User: The site on this target, a putative pyridoxamine 5'-phosphate oxidase domain protein from Gammaproteobacteria, features an arginine projecting from a helix near the start of the chain. The binder is a nanobody, numbered sequentially rather than by an antibody scheme.

Target: MSEMLSIDRLRAESARFGTSPYLLTQGNDGRPHAVAVSIEWQGDRILTRTGTRSVANADARPLLSLLWPPIEAGGYSLIVDGDGCVIGSGADARISVTPTRGVLHRPDTSAASAARGCGSDCIPLLS

Starting nanobody: EVQLVESGGGQVETGGSLRLSCQASGSTSSIRFMAWFRQRPGKEREFVATIDIIDDDTTYGSSVKGRFTISRDNAKSTVYLQMNSLKPEDTAVYYCYADMLKNDSWGQGTQVTVSS

Computed backbone of the complex, before any changes:
């Protein structure tokens, strides 16, 4: 259990970032749709309630993401990719997200990053 | 390497209190935050509380908020979990966790048993 990437590590990070990420879904035209949501963990899944467009997108195209901005300037963003499943209907519809990948991401301007030819600092939490 | 040793577990009556300790040793300057998780009998491990080592910001799981308090001793690399108003449903193995960004560490766990 110790040094492996895990859902527990992802939950620990999510708790630190808080409950108000952005939900990213895919429309028919390929345009990303982004809305602020409130989330709740239920077991290994993330539940959120959102508007009809995000629900329709997730129903048609279940690959989606959640994005938490940095807690403080210069910090990491938390990015979770997952599979969405719509539960319920109408105004009571919710999206249940099963995480499949989680990373911490920030731009990286250090000399070490520049030497490796990349402009970002990515730390995997789940893959 | 960071090693974590929990202590303070035991048996307590409903309504009672217990204080868990977790001492970190090794490369402790690399720790970003520490946390407590618990695993109740027959259940998945669940998040209890976390504390940021730099600014002491804390976050709690909904089932323990208002009853449990996470804190730390700046001088000793020790994190505490004060558990008040204990219920039988709090019976679990409690695990200390430390996150060093590129890796993590878990303690071996300490048993807490809350009797009716």
């Amino acid at each position: 259990m110790s040094e492996m990437l895990s859902i527990d590590r992802l939950r620990a990070e999510s708790a630190r970032f808080g409950t108000s990420p952005y939900l990213l879904t895919q429309g028919n035209d390929g345009r990303p749709h982004a809305v602020a949501v409130s989330i709740e963990w239920q077991g290994d899944r993330i539940l959120t309630r959102t508007g009809t467009r995000s629900v329709a997108n997730a129903d048609a195209r279940p690959l989606l993401s959640l994005l938490w901005p940095p807690i403080e300037a210069g910090g990491y963003s938390l990015i979770v990719d997952g599979d969405g499943c719509v539960i319920g209907s109408g105004a009571d519809a919710r999206i249940s997200v099963t995480p499949t990948r989680g990373v911490l991401h920030r731009p990286d301007t250090s000399a070490a990053s520049a030497a490796r030819g990349c402009g970002s600092d990515c730390i995997p939490l789940l893959s | 390497e960071v090693q974590l040793v929990e202590s303070g577990g035991g048996q307590v009556e409903t309504g009672g209190s217990l204080r868990l300790s977790c001492q970190a040793s090794g490369s402790t300057s690399s720790i970003r935050f520490m946390a407590w998780f618990r695993q109740r009998p027959g259940k998945e491990r669940e998040f209890v509380a976390t504390i940021d080592i730099i600014d002491d910001d804390t976050t709690y799981g909904s089932s323990v908020k208002g009853r449990f308090t996470i804190s730390r001793d700046n001088a000793k690399s020790t994190v505490y979990l004060q558990m008040n108003s204990l219920k039988p449903e709090d019976t679990a193995v409690y695990y200390c966790y430390a996150d060093m960004l590129k890796n993590d560490s878990w303690g071996q766990g300490t048993q807490v048993t809350v009797s009716s």

How does the nanobody meet that arginine?

Model: It is the target's Arg9, and the nanobody's CDR3 loop reaches it while CDR1, CDR2 and framework residues line the same helix. However plausible, all structures and binding effects here are computed, not measured. Each design is compared with the incumbent, the best so far.

User: Take valine in place of Leu101 in CDR3. The leucine rests against target Tyr76 and Ile123, and its backbone hydrogen-bonds to Arg9. Is this design a poorer predicted binder than the incumbent?

Model: Yes, far poorer, with no reliable binding pose. Valine is shorter and branches beside the backbone, so it probably cannot reach that hydrophobic patch. Leucine stays.

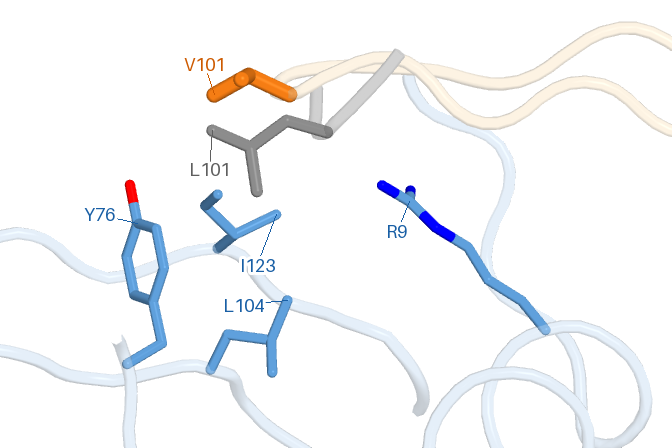
Valine in place of Leu101 near target Arg9, Tyr76, Leu104 and Ile123, with the old side chain gray, the new one orange and target residues blue. Each close-up shows one of several predicted models, with close polar atoms joined by dashes; the description keeps to bonds found in a majority of the models.

User: CDR3's Tyr97 lies against target Ala12. True or false: glutamate in place of Tyr97 changes predicted binding very little.

Model: False; it deteriorates sharply, and the model finds no convincing pose. A charge is probably costly where a ring covered a nonpolar spot. Tyrosine stays.

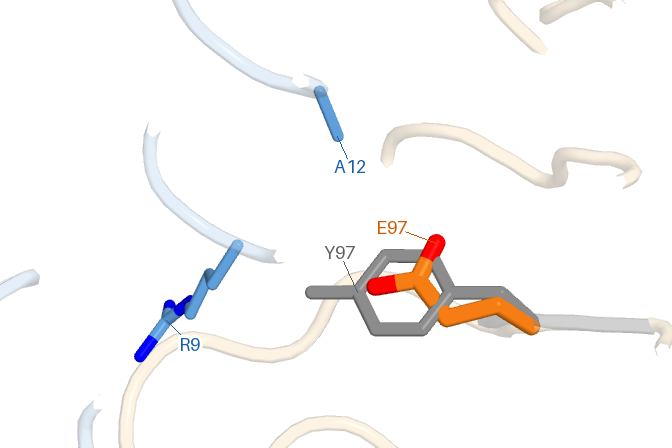
Glutamate in place of Tyr97, overlaid on the earlier pose, with target Arg9 and Ala12.

User: Asp99 in CDR3 forms a salt bridge with target Arg9, though it also sits near the like-charged Glu13. Is predicted binding lower or higher with tyrosine in place of Asp99?

Model: Much lower, and the pose becomes uncertain. The salt bridge seems worth more than any relief from repulsion, so aspartate remains.

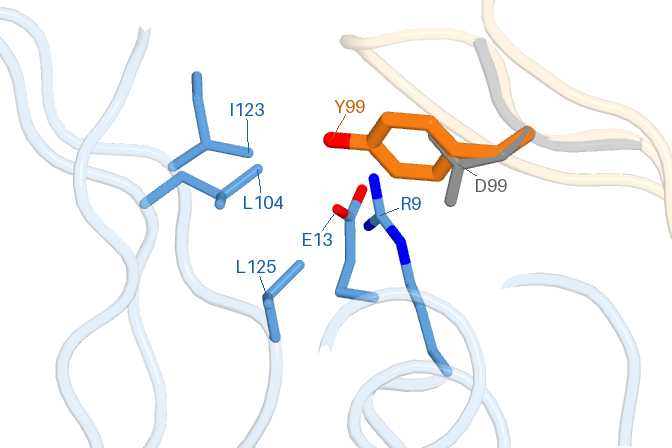
Tyrosine in place of Asp99, overlaid on the earlier pose, with target Arg9, Glu13 and Ile123.

User: Asp104 in CDR3 only grazes target Glu3 and Arg9. With threonine in place of Asp104, is the design a poorer predicted binder?

Model: No, a far better one, and it becomes the incumbent. Thr104 packs against Arg9, hydrogen-bonds to the backbone of Glu3, and uses its own backbone to bond with target Ser2. A compact, neutral residue probably settles beside the acidic Glu3 more easily.

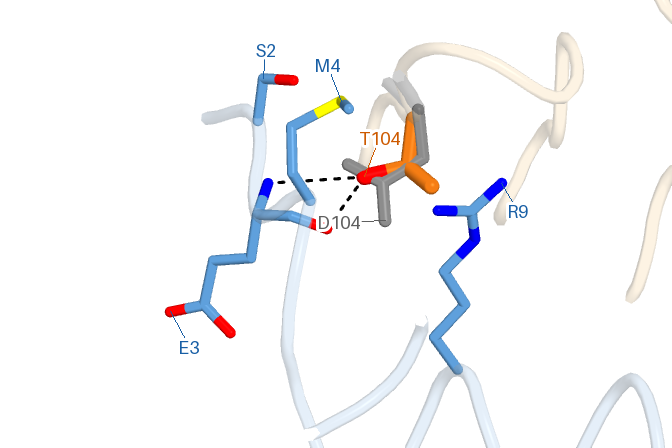
Threonine in place of Asp104, with target Ser2, Glu3, Met4 and Arg9.

User: Asp57 in CDR2 makes no lasting contact with the target. True or false: arginine in place of Asp57 changes predicted binding very little.

Model: False; it improves, and the edit is kept. Arg57 hydrogen-bonds to the backbone of target Arg16 and leans on Ile71. Its longer reach apparently outweighs the cost of approaching Arg16's positive charge.

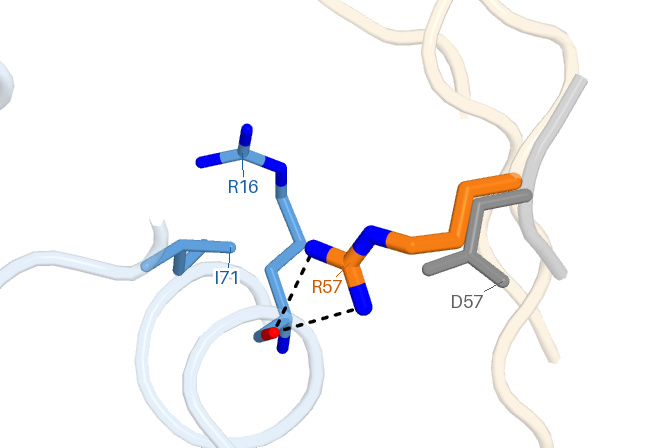
Arginine in place of Asp57, with target Arg16 and Ile71.

User: Arg32 in CDR1 pairs with target Glu13 but lies close to the positive Arg9 and Arg16. Is predicted binding lower or higher with threonine in place of Arg32?

Model: Lower, so arginine stays. Thr32 holds no steady contact. Elsewhere, Arg57 leaves target Ile71, Leu101 leaves target Ile123, and the nanobody's Lys102 nears target Arg116. The salt bridge may help position the whole nanobody.

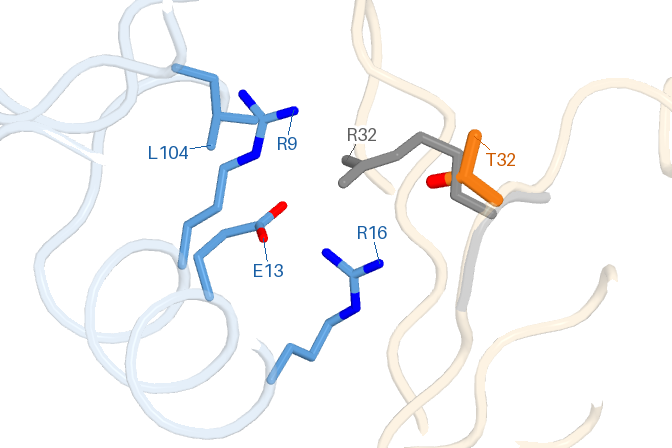
Threonine in place of Arg32, with target Arg9, Glu13 and Arg16.

User: Does threonine in place of Asp99, the partner of target Arg9, make a poorer predicted binder?

Model: Yes, far poorer, with no dependable pose. A small replacement fares like the bulky one, which points to the lost charge as the cause. Aspartate stays.

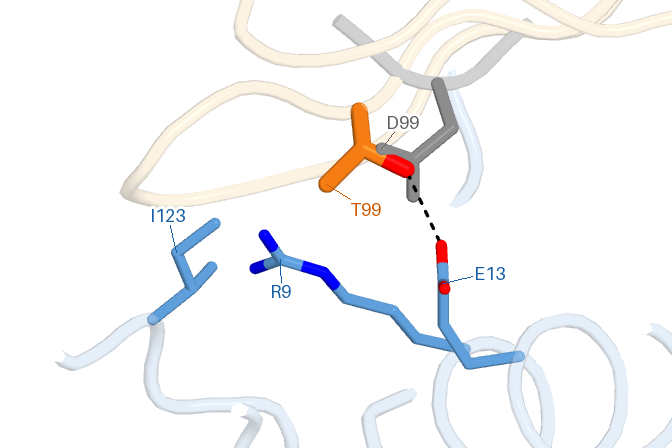
Threonine in place of Asp99, with target Arg9, Glu13 and Ile123.

User: Now serine in place of Ile54, serine in place of Asn103 and valine in place of Thr104. Ile54 in CDR2 has no steady contact, Asn103 in CDR3 brushes target Met4, and Thr104 engages Glu3 and Arg9. True or false: together they change predicted binding very little.

Model: False; it improves, and all three enter the incumbent. Ser54 remains out of contact and Ser103 still brushes Met4. Val104 gives up threonine's hydrogen bond but packs against Glu3, Met4 and Arg9. That nonpolar fit may help, though no single edit can be credited.

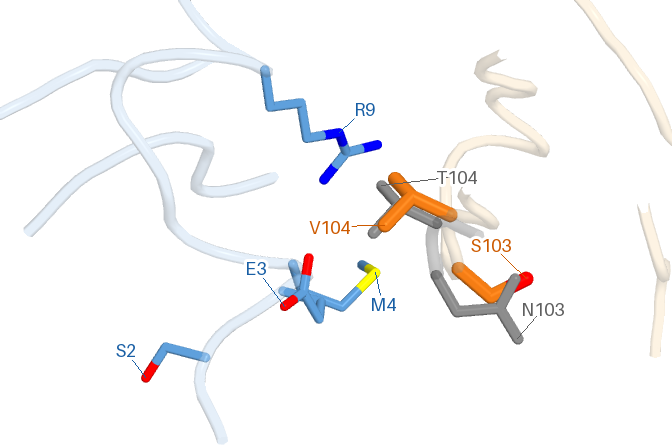
Valine in place of Thr104 and serine in place of Asn103, with target Ser2, Glu3, Met4 and Arg9.

User: Phe33 in CDR1 covers target Ala12, Glu13 and Arg16. Is predicted binding lower or higher with tyrosine in place of Phe33?

Model: Neither; essentially the same. The ring covers the same residues and the hydroxyl seems to add nothing, so phenylalanine stays.

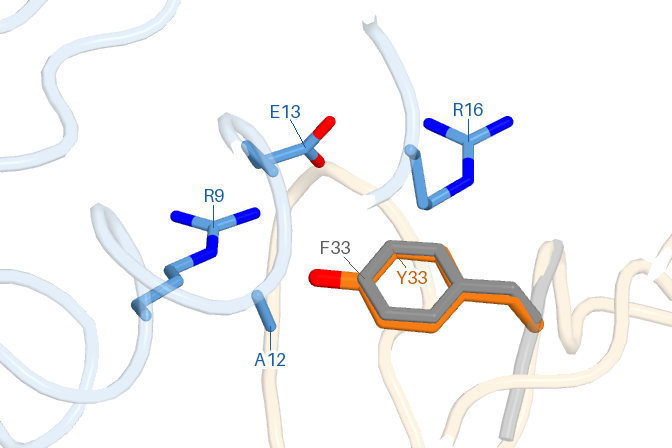
Tyrosine in place of Phe33, with target Ala12, Glu13 and Arg16.

User: Thr59 in CDR2 touches target Ala15. Is the design with arginine in place of Thr59 a poorer predicted binder?

Model: No, an equivalent one. Arg59 also touches Ala15, and its charge finds no partner, which may explain the tie. Threonine stays.

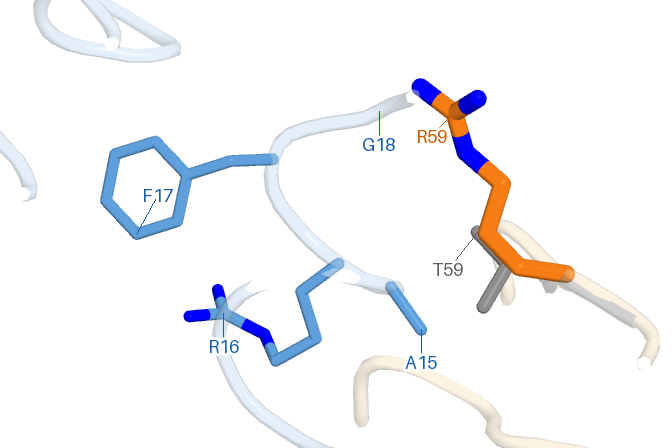
Arginine in place of Thr59, with target Ala15 and Arg16.

User: True or false: glutamine in place of Phe33, the ring over target Ala12, Glu13 and Arg16, changes predicted binding very little.

Model: True, and the incumbent stands. Gln33 loses Glu13 but still packs on Ala12 and Arg16, and hydrogen-bonds to Ala12's backbone. The nanobody's Thr59 gains a hydrogen bond to target Ala15's backbone, and its Tyr97 meets Arg9. These gains may offset losing the ring.

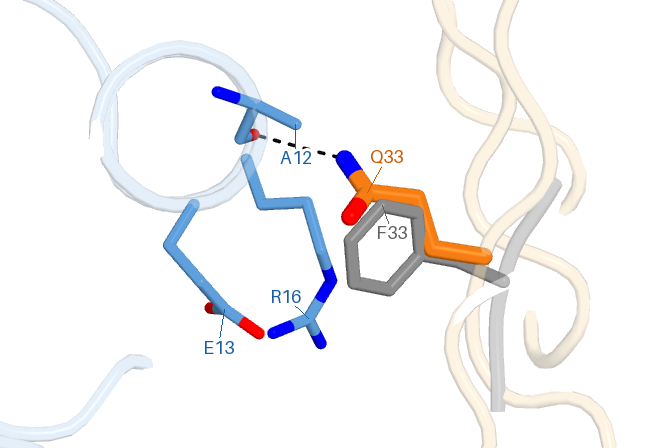
Glutamine in place of Phe33, with target Ala12, Glu13 and Arg16.

User: Val104 nestles against target Glu3, Met4 and Arg9. Is predicted binding lower or higher with tryptophan in place of Val104?

Model: Lower. Trp104 retains only Arg9, probably because it is too bulky to tuck in beside the others. Valine stays.

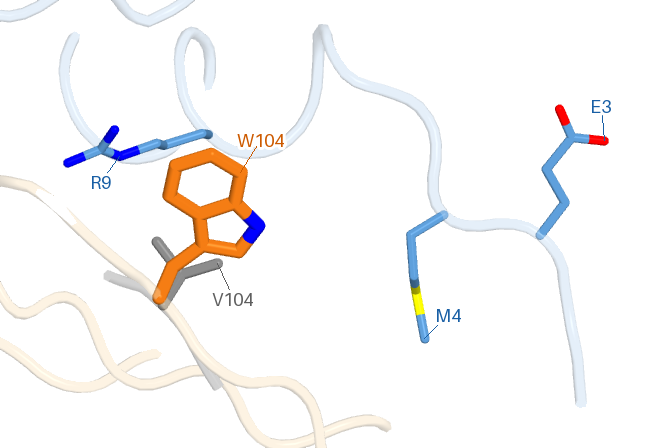
Tryptophan in place of Val104, with target Glu3, Met4 and Arg9.

User: Consider serine in place of Thr50, lysine in place of Ser103 and arginine in place of Val104. Thr50 in CDR2 packs on target Arg16, Ser103 skims Met4, and Val104 meets Glu3, Met4 and Arg9. Is this a poorer predicted binder?

Model: Yes, far poorer, and none is kept. Ser50 hardly reaches Arg16, Lys103 loses Met4, and Arg104 packs only on the like-charged Arg9. Repulsion and lost packing are plausible causes, but their shares cannot be separated.

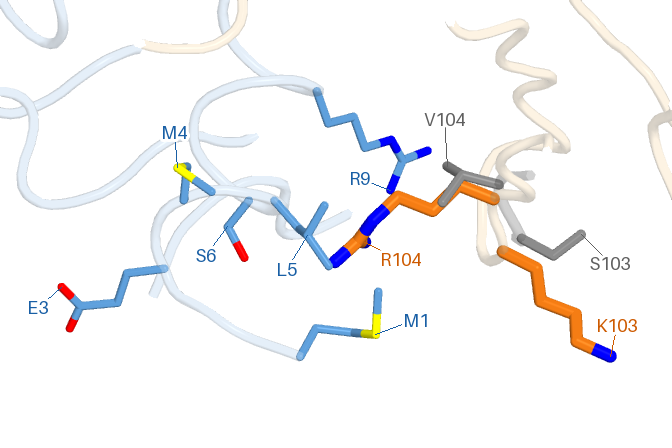
Arginine in place of Val104 and lysine in place of Ser103, with target Glu3, Met4 and Arg9.

User: Asp55 in CDR2 has no steady partner in the incumbent. True or false: serine in place of Asp55 changes predicted binding very little.

Model: True. Serine has no partner either, so the position seems to matter little. Aspartate remains.

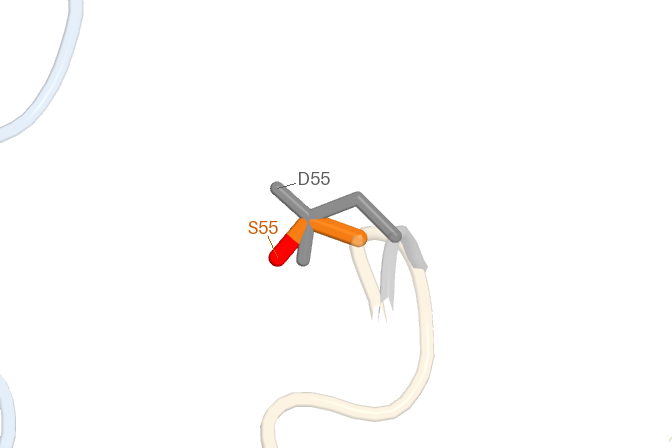
Serine in place of Asp55, with no target residue near enough to draw.

User: Is predicted binding lower or higher with tyrosine in place of Val104, the neighbor of target Glu3, Met4 and Arg9?

Model: Lower. Tyr104 keeps Met4 and Arg9 but loses Glu3. Like tryptophan, it seems oversized here, and valine stays.

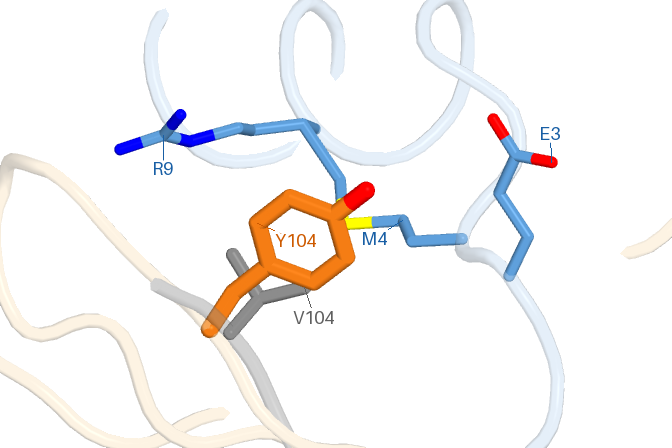
Tyrosine in place of Val104, with target Glu3, Met4 and Arg9.

User: Take aspartate in place of Phe33, tryptophan in place of Asp52 and methionine in place of Thr59. Phe33 covers target Ala12, Glu13 and Arg16, Asp52 in CDR2 forms a salt bridge with Arg16, and Thr59 touches Ala15. Is this a poorer predicted binder?

Model: Yes, far poorer, with no trustworthy pose, so the incumbent holds. Removing the salt bridge and placing an acid near Glu13 could both hurt, but neither is tested alone.

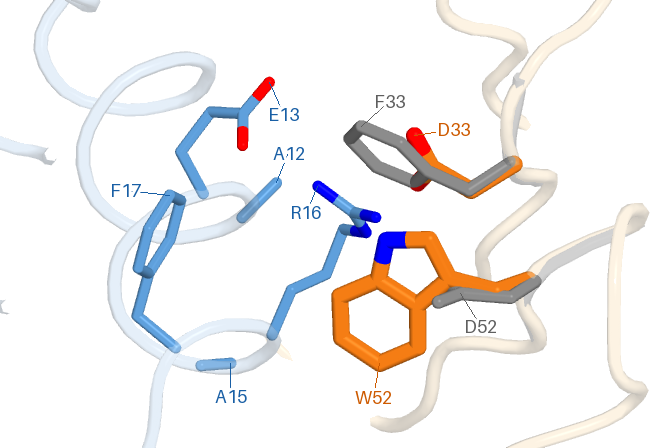
Aspartate in place of Phe33 and tryptophan in place of Asp52, overlaid on the earlier pose, with target Ala12, Glu13 and Arg16.

User: Consider glutamine in place of Phe33, tryptophan in place of Thr50 and isoleucine in place of Thr59. The old residues together cover target Ala12, Glu13, Ala15 and Arg16. True or false: predicted binding changes very little.

Model: False; it deteriorates greatly, the pose is unresolved, and none is kept. Glutamine alone is tolerated, so suspicion falls on the other edits or the combination. Tryptophan may crowd Arg16.

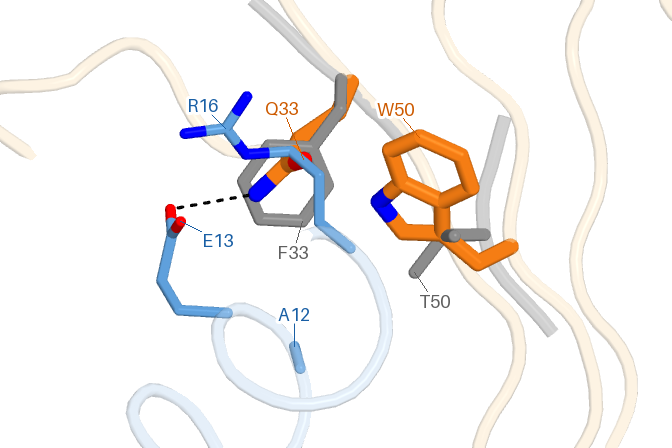
Glutamine in place of Phe33 and tryptophan in place of Thr50, with target Ala12, Glu13 and Arg16.

User: Which design is best overall?

Model: The one carrying Ser54, Arg57, Ser103 and Val104. It is predicted to bind far better than the start, with a confidently modelled interface.

Final nanobody: EVQLVESGGGQVETGGSLRLSCQASGSTSSIRFMAWFRQRPGKEREFVATIDISDDRTTYGSSVKGRFTISRDNAKSTVYLQMNSLKPEDTAVYYCYADMLKSVSWGQGTQVTVSS

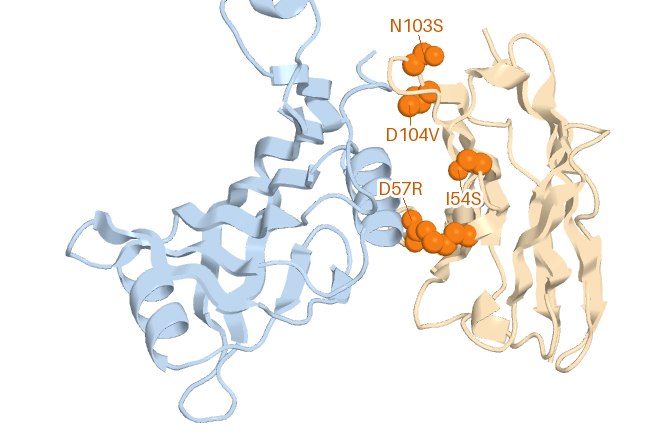
The final complex, with the target pale blue, the nanobody pale orange and side chains that differ from the start as orange spheres.

User: What does this target want from a binder?

Model: The predictions favor complementary charges along its helix: the nanobody's Asp99 for target Arg9, and Arg32 for Glu13. Asp52 pairs with target Arg16 and Arg45 with Asp8, while framework Phe37, Phe47 and Trp106 pack on the helix, though none of these is tested alone.

Around that core, they favor leucine at nanobody position 101 for target Tyr76 and Ile123, tyrosine over an acid at 97, a compact neutral residue such as valine at 104, and arginine at 57 to reach Arg16's backbone. Position 33 accepts phenylalanine, tyrosine or glutamine, and 55 and 59 show some latitude.

They disfavor breaking the salt bridges, shortening Leu101, and putting an acid or a large ring at 104. Arginine at 104 and tryptophan at 50 or 52 also look risky, though only on the evidence of combined edits.